Student: The target is a DUF86 domain-containing protein from an unclassified Rhizobium, possibly just one domain of it: MSEIDRLLDYLHRMQSAATQAIDFTRDLQPDAFERDTKTQMAVAMAFVLIGEAATRLSSRFPDFVADHPEIAWAKIRGMRDLIAHDYGELDMPVVWRTLKNELPVLIDLISQLHSRRMQGE

The starting binder is a nanobody, numbered sequentially along its chain: QVQLAESGGGLVQPGGSLRLSCSASGGISGFITVGWYRQAPGKQRELVASIILMSSGKTNYADSVKGRFTISRDNVEKRVYLEMNNLKPEDTAVYYCNAETFFNDYWGQGTQVTVSS

Co-folded model of the target and the binder:
């Protein structure tokens, strides 16, 4: 696997997990999500997967991370650690705000980066 | 778009007290951490106090303010407060509210605190 293929794979993992989290909650209202423990856990695992891919990407491609500060790499990595350590105290409105206000932006940013790298830019 | 608003700053004599307030459009719920930072002229912005909203409300303080400042939240009014007691001239700074989500930091415009004899 080439270095560019590995970079694109990590970006794809982040985007795929973010898309799954949105799909799991597409038809839910906030109060329904706060009562749905199973969907909450599925979303939390998707968040862990985003953070894990971001961690591997950051370790392997530090110059890429430095060149793209529009993505909050450190915070995304910290998200994984926080969920893994403190899930029982995780506030579901925090998860919901991330799903509705922040994951779509992340997906769009990843799509732009993926397209530029596929074009050799 | 999240907007944070600070209030409660002003001019106070050494030994005095102020209470800063931070609110967010749509309420303060949904943030992981809310904190107060300050920046004096010619200095870097530094953390003063923070409160973790996603847990039992654990707080953290800079050493320079421990025992004098208290951060707290009000879930009814959906605000975070910084009670500042026994103020000193070195506390003079612009104080900024910060709210953290998983992917972003949001900042207010700041409120001036001046401690002067």

What is the site like?

Tutor: It is mostly helical. The target offers hydrophobic side chains such as I76, M79, L82, I83, V94 and L106, along with charged K75, R97 and E102 and a loop carrying E89, L90 and D91. All structures and binding effects here are computed, and only experiments could confirm them. Each mutant is compared with the incumbent, the best design so far.

Student: In CDR1, the binder's F31 rests against the target's R97. What does F31G do?

Tutor: The mutant is expected to be a weaker binder, and it has no reliable pose to inspect. Glycine removes the ring and loosens the backbone, either of which could matter.

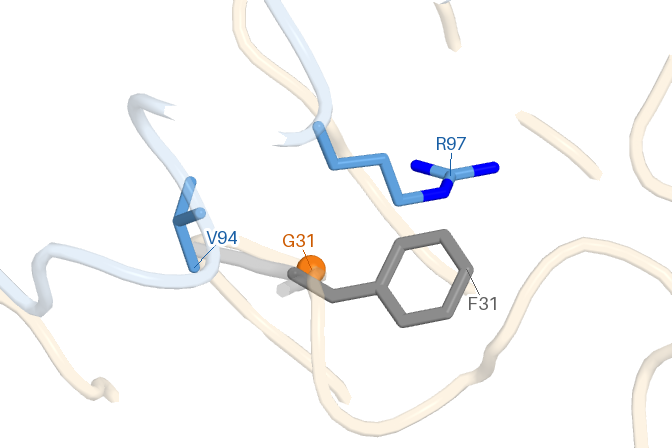
F31G beside the target's V94 and R97, with the old side chain gray, the new one orange and target residues blue. These views use one predicted model apiece and draw its polar contacts as dashes; the text counts only contacts that most of the models share.

Student: E100, in CDR3, forms a salt bridge with the target's K75. How about E100N?

Tutor: The prediction is essentially unchanged, so the incumbent stays. Asparagine hardly reaches K75, which suggests that this salt bridge adds little overall.

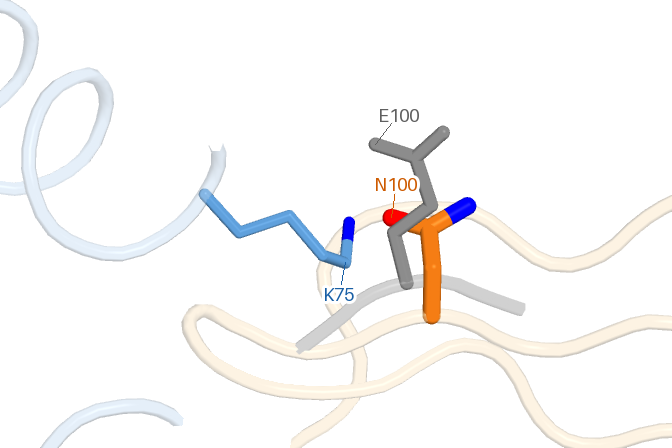
E100N and the target's K75.

Student: The binder's F102, also in CDR3, nestles among the target's F47, M79, I83, L90, V94 and T98. What happens with F102T?

Tutor: The modelled interface deteriorates sharply, leaving the binder's placement uncertain. Threonine is probably too small and polar to fill that hydrophobic space.

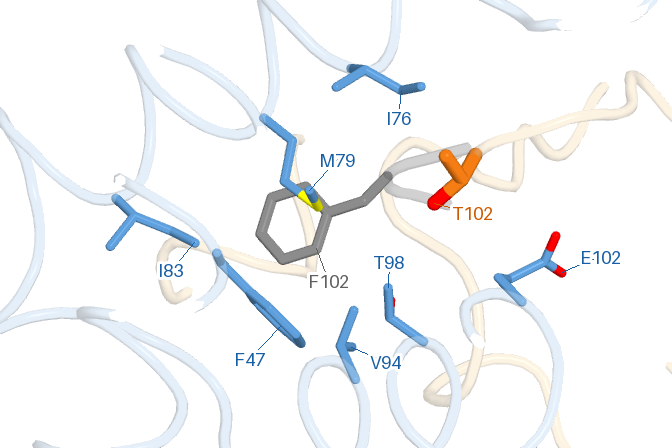
F102T among the target's F47, I76, M79, I83, V94, T98 and E102.

Student: And F102H, with a different ring in place of that phenyl group?

Tutor: It too comes out far behind in the prediction, again without a dependable pose. A ring alone is evidently insufficient. Histidine's nitrogens need polar partners, so both results point to a need for nonpolar bulk.

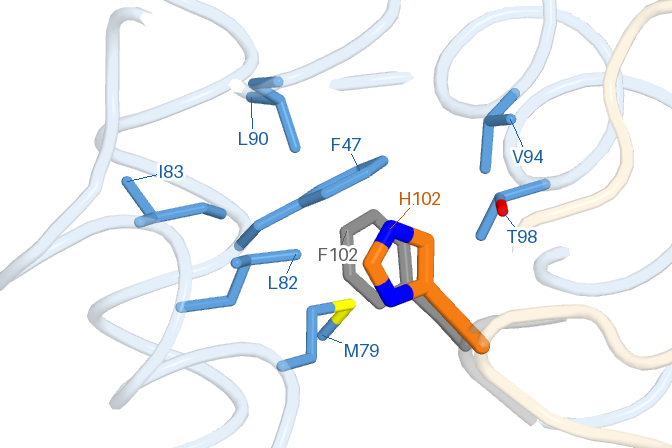
F102H among the target's F47, M79, L82, I83, L90, V94 and T98.

Student: G27, in CDR1, only grazes the target's R97. What about G27D?

Tutor: Predicted affinity stays about level, and the edit is not kept. The aspartate hydrogen-bonds to R97 through backbone but forms no salt bridge, so its charge may go largely unused.

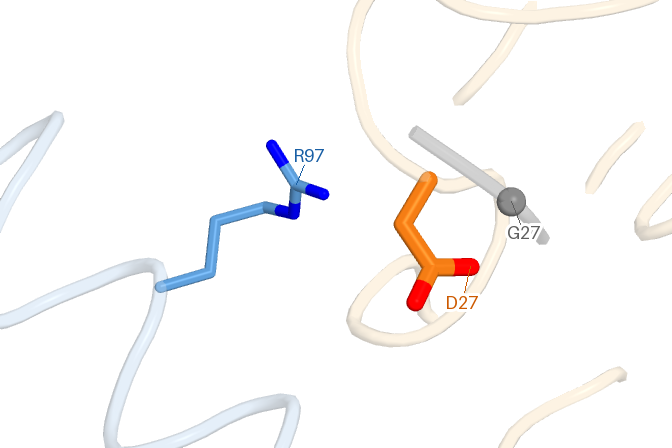
G27D and the target's R97.

Student: Nearby, the binder's G30 has a backbone hydrogen bond with R97. How does G30R fare?

Tutor: It is expected to reduce affinity, and no trustworthy pose emerges. The loop may need glycine's small size or flexibility, and a positive charge beside R97 could add repulsion.

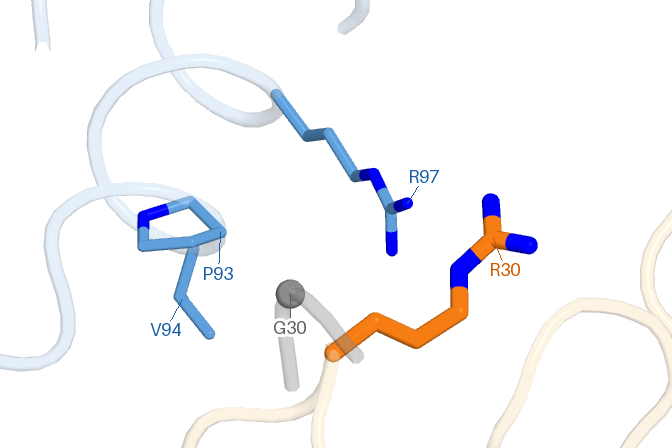
G30R near the target's P93, V94 and R97.

Student: In CDR3, N104 hydrogen-bonds to the target's E102. What does N104R give?

Tutor: The two designs are roughly tied in the prediction, so the incumbent holds. Arginine lies against E102 without making a salt bridge. Opposite charges can be neighbors without the geometry to pair.

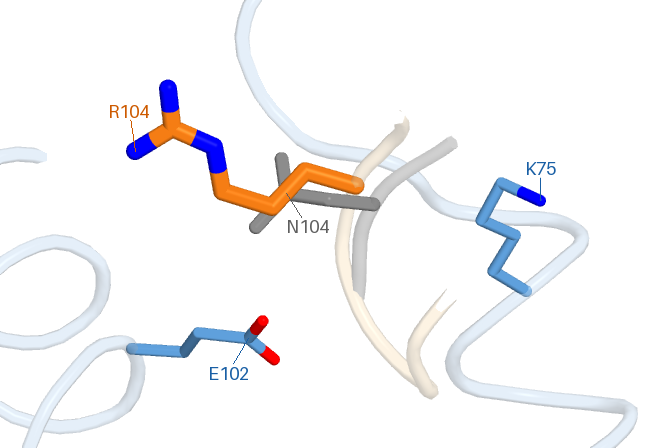
N104R with the target's K75 and E102.

Student: The binder's F103 contacts the target's I76, M79, T98, E102, L103 and L106, and has a backbone hydrogen bond with E102. What about F103R?

Tutor: This mutant is expected to be a stronger binder and becomes the incumbent. Arginine makes a salt bridge with E102 and leans on the target's V105, and the pose shifts. In CDR2, I52 now meets the target's L82, while M54 reaches M79 and forms a backbone-to-backbone hydrogen bond with D91. The binder gives up S29's backbone bond to R97, F31's contact with R97 and T101's hydrogen bond to E102. The gain may owe as much to this reseating as to the charge pair.

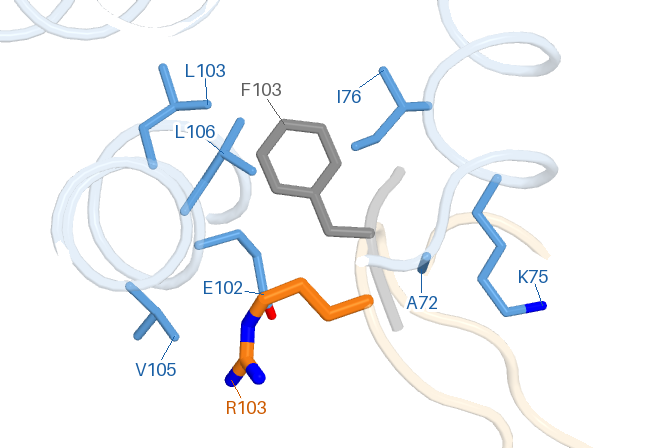
F103R with the target's A72, K75, I76, E102, L103, V105 and L106.

Student: S55, in CDR2, touches and hydrogen-bonds to the target's D86. What follows from S55Y?

Tutor: The modelled interface deteriorates. Tyrosine hydrogen-bonds to the backbone of the target's L82 and D86, and touches both as well as E89 and L90. The binder's M54 gains contact with L90, but I52 loses L82. The ring may crowd its neighbors, though the contacts alone do not explain the decline.

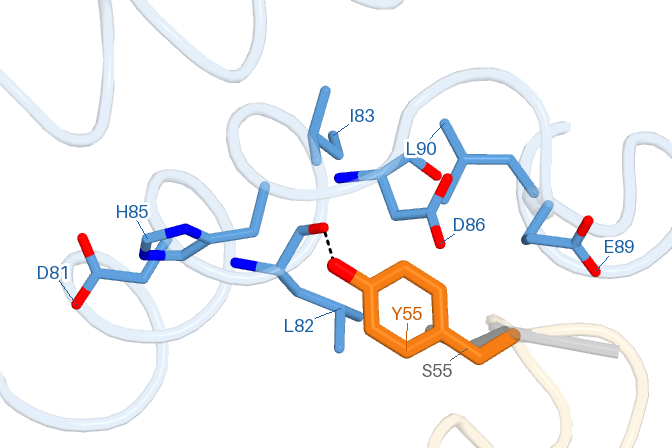
S55Y with the target's D81, L82, I83, H85, D86, E89 and L90.

Student: In the incumbent, CDR1's S29 hydrogen-bonds to the target's R97. How about S29D?

Tutor: It is expected to enhance affinity, and it is carried forward with F103R. Aspartate turns the hydrogen bond into a salt bridge, a likely source of the gain, and the binder's G26 adds a backbone bond to R97. Elsewhere, M54 trades the target's M79 for I83 and T98, and F102 leaves the target's F47.

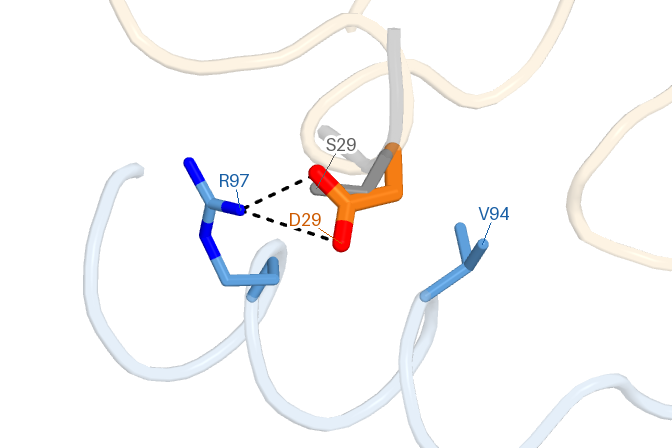
S29D near the target's V94 and R97.

Student: The binder's E100 still has its salt bridge with K75. What does E100A do?

Tutor: It comes out ahead in the prediction and joins the incumbent. Alanine scarcely meets K75, while the binder's S56 gains a hydrogen bond to the target's E89. As with asparagine, the bridge seems dispensable, perhaps because the binder's D105 can pair with K75. The contacts leave open why alanine helps where asparagine does not; it is smaller, but it also enters a design with a different pose.

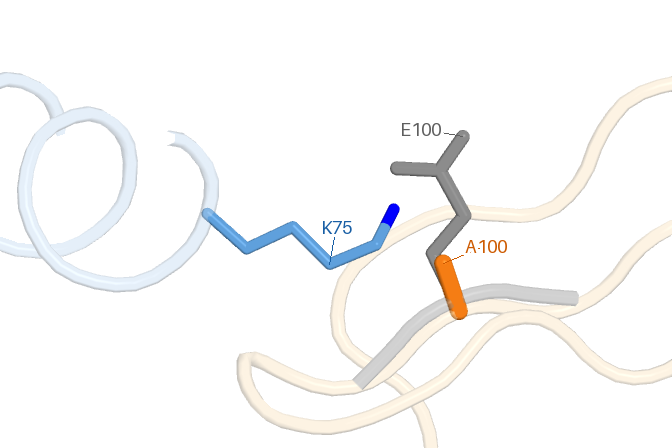
E100A and the target's K75.

Student: The binder's R103 pairs with the target's E102 and rests on V105. What about R103S?

Tutor: That is expected to be a much weaker binder. Serine hydrogen-bonds to E102, but the salt bridge and V105 contact disappear. The binder's I32 loses the target's M79, M54 moves from I83 and T98 to M79, and F102 regains F47. A short, neutral side chain apparently cannot hold the same arrangement.

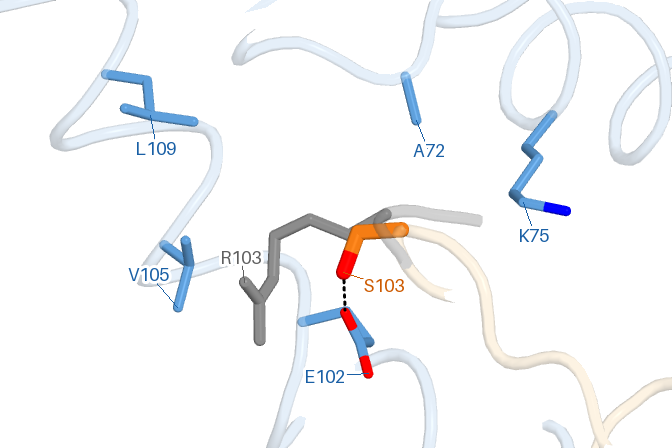
R103S with the target's A72, K75, E102, V105 and L109.

Student: The binder's G30 now only brushes R97. How does G30N fare?

Tutor: The mutant falls behind in the prediction. Asparagine hydrogen-bonds to the target's R97 and N101, but the binder loses G26's backbone bond to R97 and S55's packing against D86. Together with G30R, this suggests that a side chain here disturbs the loop.

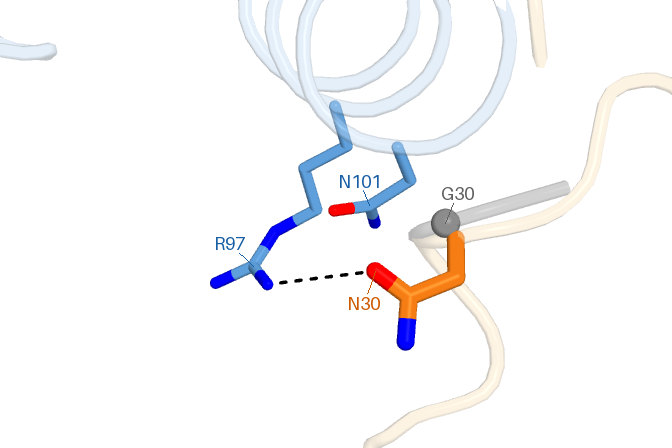
G30N with the target's R97 and N101.

Student: S56, in CDR2, sits against the target's E89, hydrogen-bonding to both its backbone and side chain. What happens with S56E?

Tutor: It is expected to reduce affinity. Of the links to E89, only the backbone-to-backbone bond survives, and the new carboxylate lies near the target's D91. The binder's S55 gains a hydrogen bond to D86, but that probably cannot offset the repulsion and the missing hydroxyl.

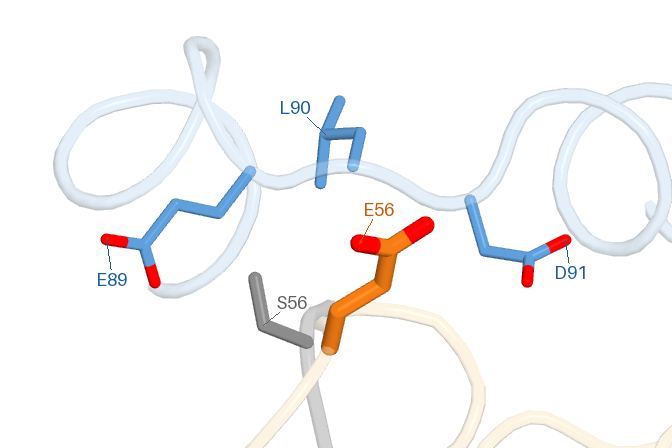
S56E with the target's E89, L90 and D91.

Student: What about R103M, replacing the arginine that contacts the target's E102 and V105?

Tutor: The modelled interface deteriorates. Methionine touches the target's E102 and L106 and has a backbone bond with E102, but no salt bridge. The binder's G26 and D29 lose their bonds to R97, M54 exchanges I83 for M79 and L90, and S55 gains a hydrogen bond to D86. Since arginine beats phenylalanine, serine and methionine in these predictions, reach and positive charge together seem to matter.

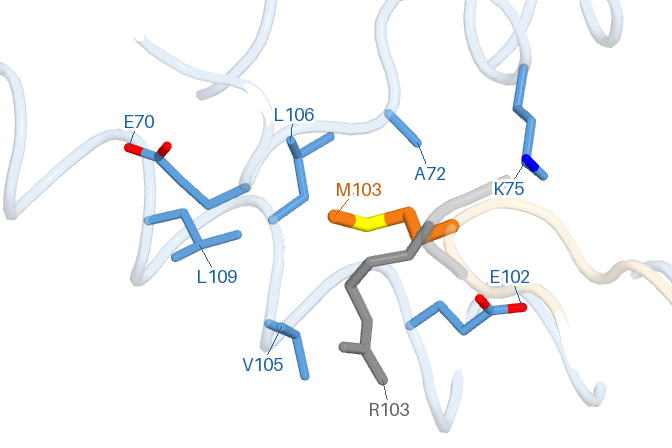
R103M with the target's E70, A72, K75, E102, V105, L106 and L109.

Student: I32, in CDR1, lies against the target's M79. What does I32V do?

Tutor: The mutant is expected to be a weaker binder. Valine only skims the target's L82, V94 and T98, and the binder's S56 loses its hydrogen bond to E89's side chain. Being one carbon shorter, valine probably falls short of M79.

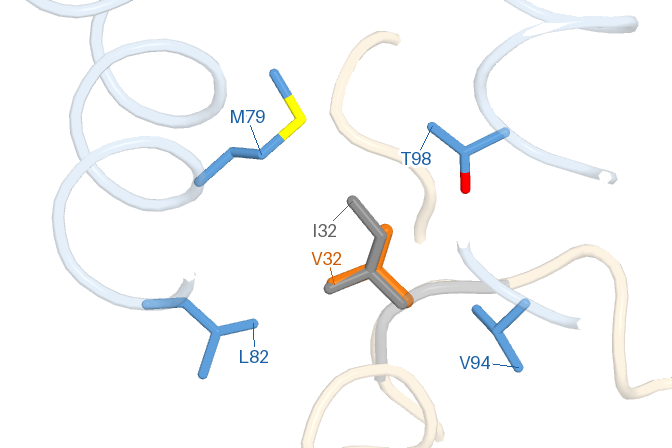
I32V with the target's M79, L82, V94 and T98.

Student: Which design is best overall?

Tutor: The one carrying S29D, E100A and F103R, which has a confidently modelled interface and is expected to be a far stronger binder than the start: QVQLAESGGGLVQPGGSLRLSCSASGGIDGFITVGWYRQAPGKQRELVASIILMSSGKTNYADSVKGRFTISRDNVEKRVYLEMNNLKPEDTAVYYCNAATFRNDYWGQGTQVTVSS

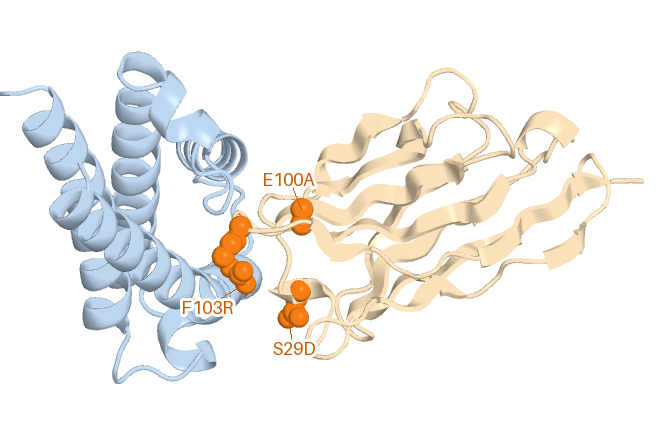
The whole final complex, with the target pale blue, the binder pale orange and side chains that differ from the start as orange spheres.

Student: What does this target want from a binder?

Tutor: The predictions favor a hydrophobic center flanked by well-placed charges. The binder's F102 supplies nonpolar bulk, ending up against the target's I76, M79, T98, E102, L103 and L106, where F103 sits at the start. I32 reaches the target's M79, I52 meets L82, and M54 covers L82, I83, V94, V95 and T98.

Around these, the predictions favor arginine at binder position 103 for the target's E102, and aspartate at 29 for R97. The binder's D105 also pairs with K75, and its framework R73 with D91, though no edit tests either. Small residues suit the other places: glycine at 30, serines at 55 and 56 beside the target's D86 and E89, and alanine at 100.

The predictions disfavor polar replacements at binder position 102, neutral ones at 103, a shorter side chain at 32, bulk at 30 or 55, an acid at 56 and, in the starting pose, glycine at 31. A new contact is worth judging alongside whatever the rest of the interface loses.